The starting design is a 66-residue minibinder of three helices, modelled against translation initiation factor IF-2 subunit beta from Thermoprotei.

Target: MGDKDIFDYNVLLERLYESLPKKRVTETIEIPTLNIAHIGLQTQIRNFKEICDIIRREPRICMRFFLKELAARGTIDDSGIFTIYSRVSAQTLNALFRRFLMTYVRCSTCGSLHTVLIRQGKVWVIKCLACGAESPVKPI

Starting binder: SKALRLAEKYIDELIKLIEKNPDDPKKVLEKALKKFKKEAKKELGDEYGDGFEEFLKRMEDIIKNN

Modelled complex:
């Protein structure tokens, strides 16, 4: 089962750990799980506005990302529910949301999610509220 | 042992990937680990045991939590 190499495995694992970049101490944002419901041939994210507000993004910007990536149509109602007019798995939606966070929310300099999106015509910039960095991003 | 030599080889490869990706190595490390996990049993044959399996799991934990 185990062998005489267990001590040597620990040495190797410590080498890996010491080689990794040190994490910066950053304020973390608690983002709720996507509340996904399938209704007939449609898919809803029922807490969509709440999530967009937490990450400081306009719901329409977030919606545009999802619909573009899915090649689908959809809308947001007054209650903040995002309805996609096709059946989309929860796995796909969670993966797209993670990609949105990494591409359009996370600061490329310090890794914080405490950012805002500034749109100046055709120029979109992520401004980090934690470290002050500004990074251009491709408009959706 | 053969298992220990393979473990050292895997660690050396991960360290090289870290050096090539100093800003954000996590994605490339996870990709390499996935490859290592697929190949390890074939590489070690009968020497693939619970100790080596635990080593892979602990490597995965370190990569995911850092």

The binder's first and third helices grip a target helix bearing Y9, L12, L13 and L16. All structures and binding effects here are computed, not measured, and may be mistaken. Each step modifies the baseline, the best design so far, and substitutions always refer to the binder.

Step 1 changes I to T at position 11, P to W at 25, R to N at 58 and N to L at 66. On the target, I11 touches L12, R15 and L16; P25 touches P21; R58 meets N10 and L13; and N66 meets Y17 and L20. Predicted binding is improved, and all four are kept. The pose shifts: T11 loses target L16, W25 adds target L20, N58 hydrogen-bonds to target Q120 and the R119 backbone, and L66 adds target K22 and L129. The broader footprint may help, but no single substitution can be credited.

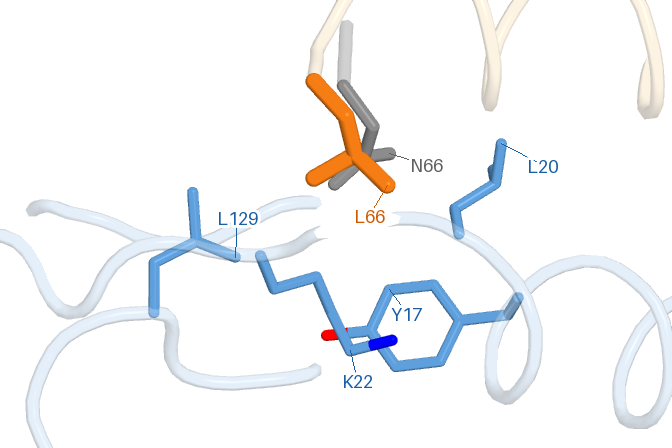
N to L at position 66, with the old side chain gray, the new orange, and target Y17, L20, K22 and L129 blue. Each close-up shows one of several predicted models, with close polar atoms joined by dashes; a bond that most other predictions lack is treated as absent in the text.

Step 2 changes E to W at position 54, where glutamate touches target Q120 and hydrogen-bonds to the G121 backbone. This is predicted to be deleterious and is dropped. No reliable pose emerges; tryptophan may be too bulky and cannot accept that bond.

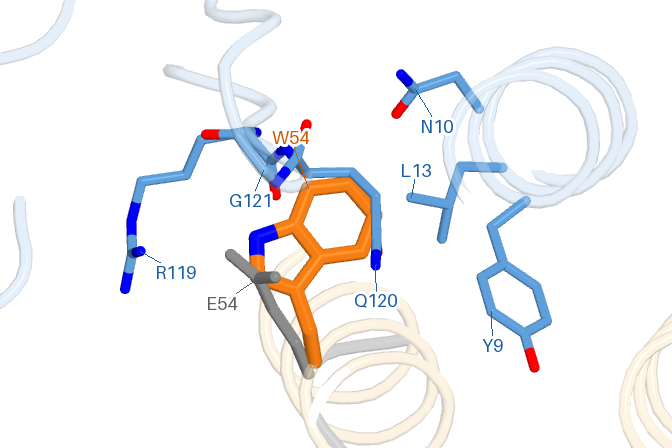
E to W at position 54, overlaid on the earlier pose near target R119, Q120 and G121.

Step 3 changes L to I at position 14, which rests against target L16. The variant is predicted to bind far worse, so leucine stays. Its placement is uncertain, but branching nearer the backbone may spoil the fit.

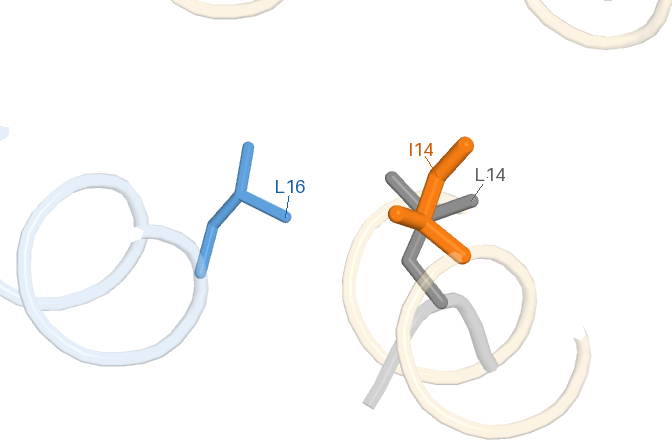
L to I at position 14, beside target L16.

Step 4 pairs A to E at position 7 with F to I at 55. Both old residues touch target Y9, and F55 also meets target L12 and L13. The pair is predicted to be very damaging and is discarded. With no dependable pose, either the added charge or the lost ring could be responsible.

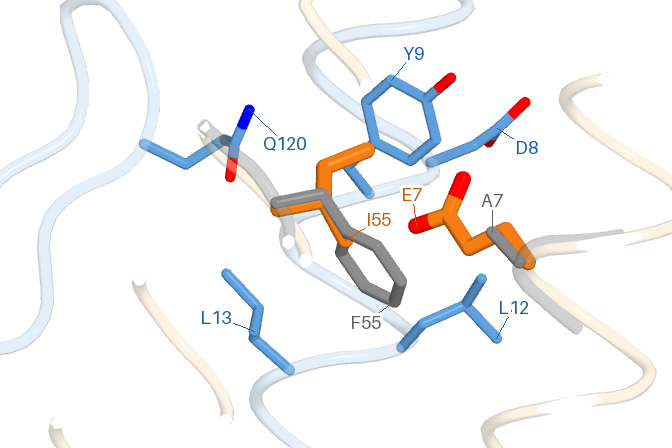
A to E at position 7 and F to I at 55, overlaid near target Y9, L12 and L13.

Step 5 changes E to D at position 54, beside target Q120 and G121. This is predicted to be beneficial and joins the baseline. Aspartate keeps both contacts, while binder N58 gains target I118, N65 gains target R56 and V116, and L66 loses target K22. The shorter acid may let the third helix settle against the target's strand.

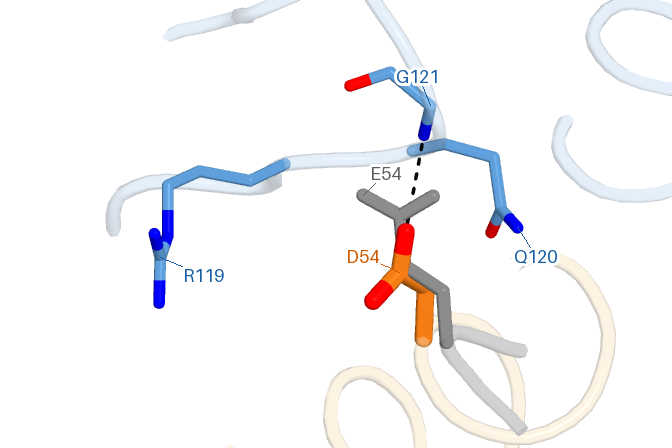
E to D at position 54, with target R119, Q120 and G121.

Step 6 changes L to M at position 4, which lies against target D5, D8 and Y9. The variant is predicted to bind better and is carried forward. Methionine touches the same residues, so the contacts do not explain the gain.

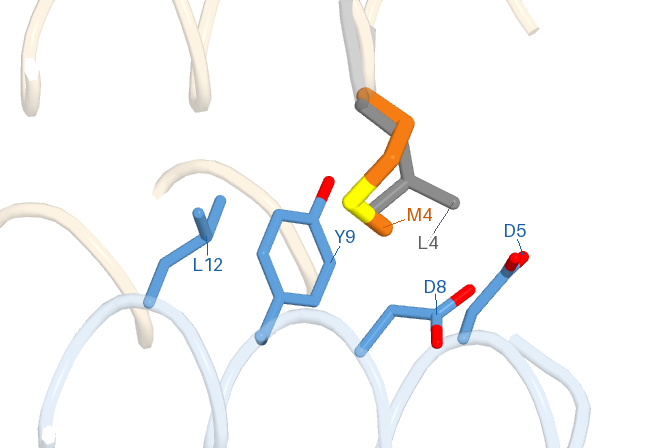
L to M at position 4, with target D5, D8 and Y9.

Step 7 changes D to K at position 54, replacing the acid bonded to target G121. Predicted binding is sharply reduced, and aspartate stays. No pose is convincing; lysine reverses the charge and, like tryptophan, probably cannot replace that bond.

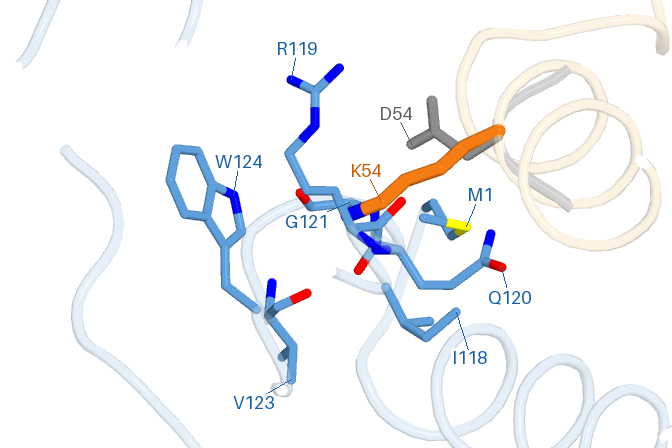
D to K at position 54, overlaid near target R119, Q120 and G121.

Step 8 combines L to A at position 14, against target L16, with D to E at 54, against target Q120 and G121. Predicted to be very harmful, the pair is dropped. A14 only grazes target L16; E54 keeps its partners, but binder N58 loses target I118. Both may contribute, since alanine removes nonpolar surface and glutamate undoes step 5.

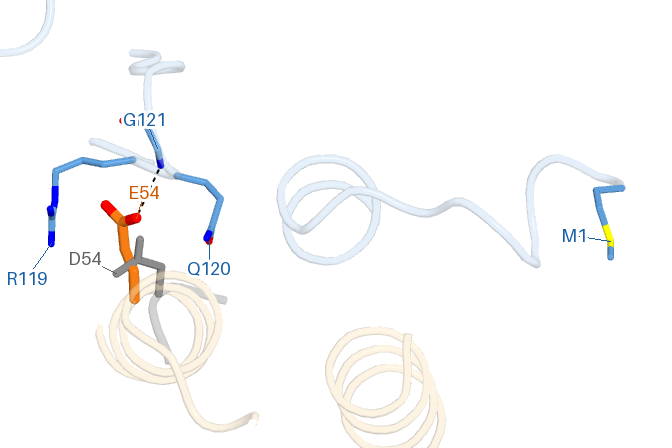
D to E at position 54, with target R119, Q120 and G121.

Step 9 changes L to A at position 66, which in this baseline nestles among target Y17, L20, K22 and L129. Predicted binding is greatly reduced, so leucine remains. Alanine offers only a backbone hydrogen bond to target K23, apparently a poor exchange for that packing.

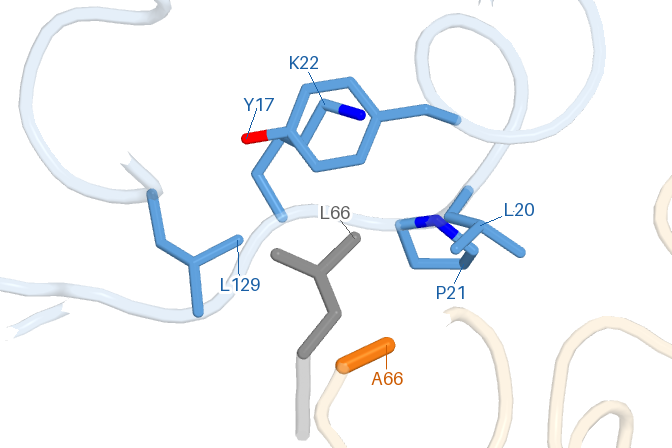
L to A at position 66, with target Y17, L20, K22 and L129.

Step 10 changes D to M at position 54, by target Q120 and G121, and L to F at 66, in the patch around target L20. The variant is predicted to bind much worse and is set aside. M54 makes no lasting contact, and F66 trades target K22 and L129 for P21. Either loss could matter.

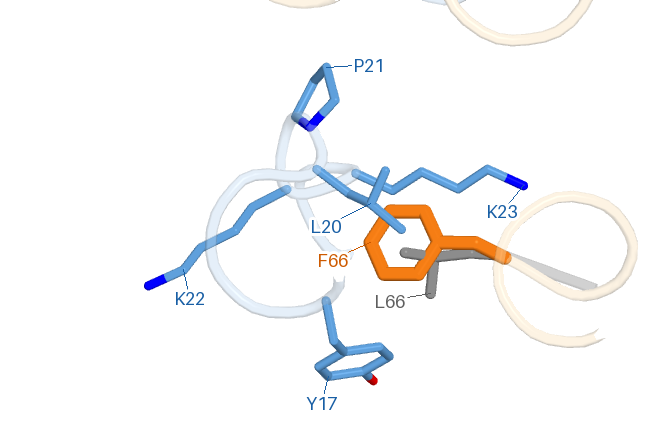
L to F at position 66, overlaid near target Y17, L20 and P21.

Step 11 changes A to M at position 7, against target Y9. This is predicted to be strongly deleterious, and alanine stays. The binder cannot be placed reliably. Limited room beside the tyrosine would explain this and is consistent with step 4.

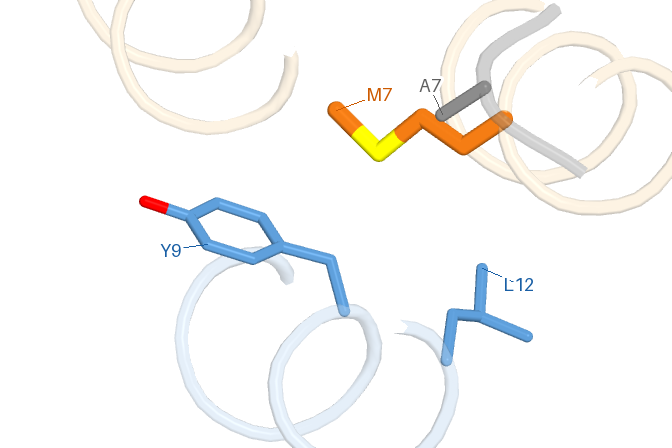
A to M at position 7, with target Y9 and L12.

Step 12 pairs I to L at position 18, on target S19 and L20, with L to P at 66, on target Y17, L20, K22 and L129. Predicted binding is much reduced, and neither is kept. L18 adds target P21, but P66 retains only target L20. Lost terminal packing is a plausible cause, as in step 9, though it is not isolated here.

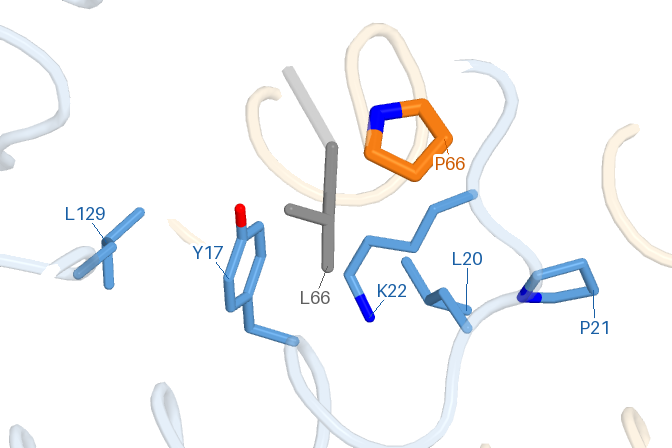
L to P at position 66, with target Y17, L20 and L129.

Step 13 changes G to A at position 51, whose backbone hydrogen-bonds to target Q120. The substitution is predicted to be highly damaging and is dropped. Alanine keeps the bond and adds target Y9, so the contacts leave the result unexplained.

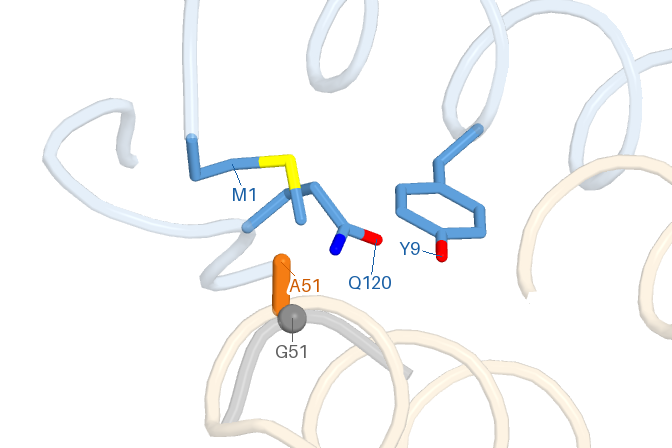
G to A at position 51, with target Y9 and Q120.

Step 14 changes I to L at position 62, which now touches target I118. This is predicted to be advantageous and enters the baseline. Leucine leans onto target Y17 instead, perhaps a more comfortable fit in this setting.

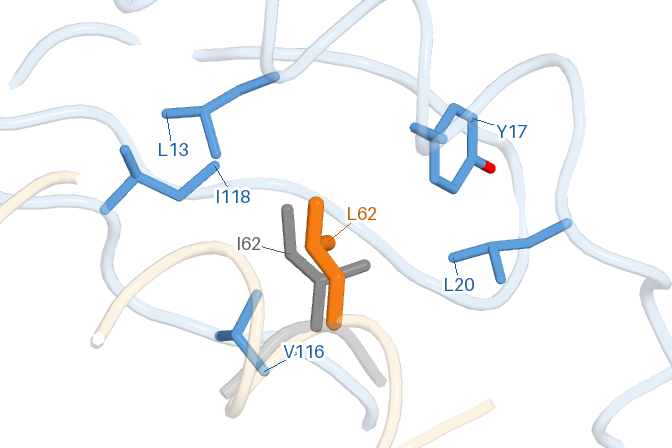
I to L at position 62, with target L13, Y17 and I118.

Step 15 changes A to L at position 7, G to L at 51, N to Q at 58 and L to M at 66. The old residues' target partners include Y9, Q120, R119 and L129, respectively. The set is predicted to be severely harmful and is discarded. No trustworthy pose results; crowding at positions 7 and 51 would fit earlier steps, but the effects cannot be separated.

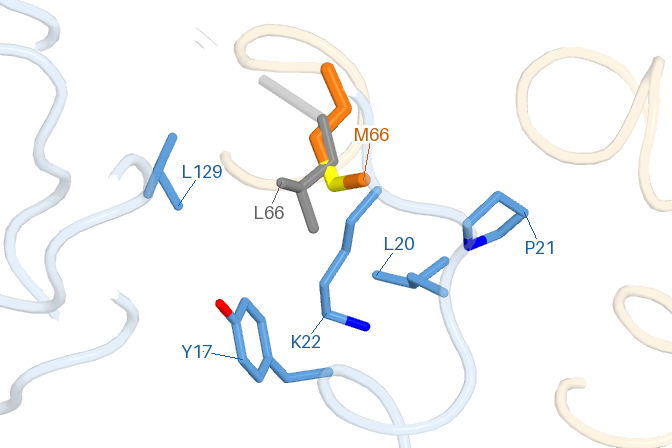
L to M at position 66, overlaid near target Y17, L20 and L129.

Step 16 changes D to H at position 12, where aspartate forms a salt bridge with target R15. The variant is predicted to bind worse, leaving the baseline in place. Histidine holds no stable contact, suggesting that the charge pairing matters.

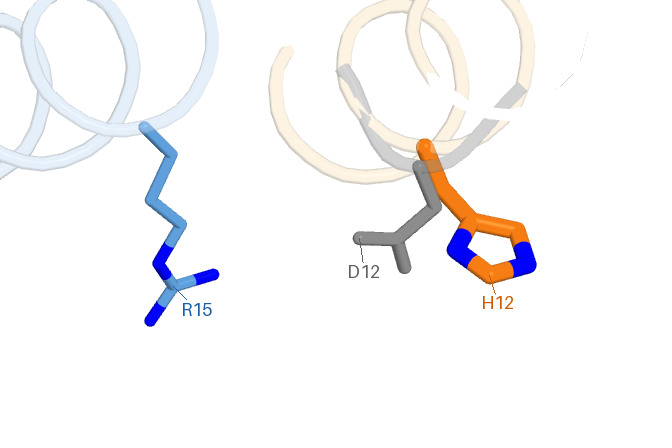
D to H at position 12, beside target R15.

Step 17 changes T to K at position 11, on target L12, and N to P at 58, which links target L13 with I118, R119 and Q120. Predicted binding is steeply reduced, and both are dropped. The pose is unresolved. Proline may distort the helix and forfeit hydrogen bonds, while lysine may repel target R15.

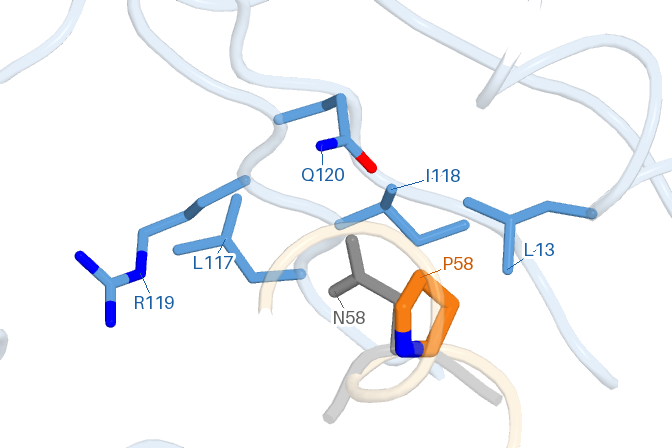
N to P at position 58, overlaid near target L13, I118, R119 and Q120.

Step 18 combines D to L at position 61, which has no persistent target contact, with L to I at 62, on target Y17. The pair is predicted to be helpful and is adopted. L61 reaches target V116, and I62 meets target L13 and I118, although binder K57 loses its salt bridge to target E58. Added nonpolar packing may outweigh that loss, and the preferred residue at 62 may depend on its neighbor.

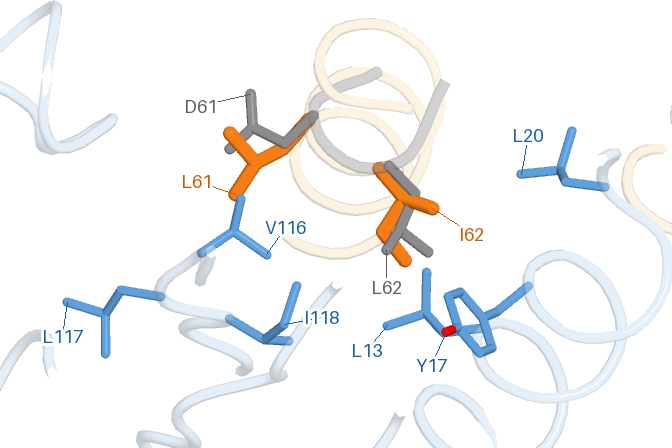
D to L at position 61 and L to I at 62, with target L13, Y17, V116 and I118.

Step 19 changes E to A at position 8, against target L12. The variant is predicted to bind far worse, so glutamate stays. Alanine still touches that leucine, but binder G51 and D54 lose target Q120, and D54 approaches the like-charged target E58. The cost may therefore be indirect.

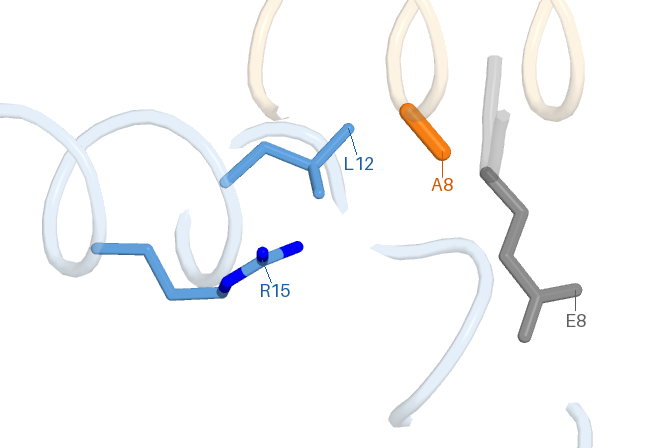
E to A at position 8, with target L12 and R15.

The best design overall comes from step 18 and is predicted to bind far better than the start, with a confidently modelled interface. It carries the new residues M4, T11, W25, D54, N58, L61 and L66.

Final binder: SKAMRLAEKYTDELIKLIEKNPDDWKKVLEKALKKFKKEAKKELGDEYGDGFEDFLKNMELIIKNL

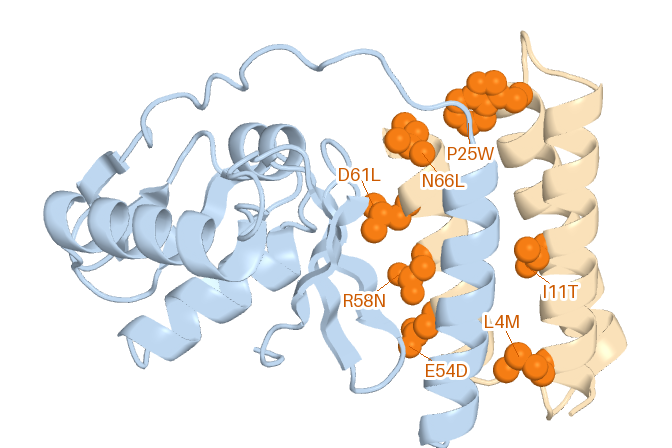
The final complex, with the target pale blue, the binder pale orange and side chains that differ from the start as orange spheres.

The predictions favor a binder that holds both the target's helix and its nearby strand. Along the helix, they favor methionine at binder position 4, a small alanine at 7 and aromatic F52 and F55 around target Y9, glutamate at 8, an acid at 12 for target R15, and leucine at 14 for target L16. Toward the strand, they favor glycine at 51, aspartate at 54 and asparagine at 58 for hydrogen bonds to target R119 through G121, with nonpolar residues at 61 and 62 for target V116 and I118. Binder W25 and L66 cover the patch around target L20, though W25, N58 and L61 arrive only alongside other substitutions. The predictions argue against enlarging positions 7 or 51, reshaping leucine 14, shrinking leucine 66, or removing the acids at 8, 12 and 54.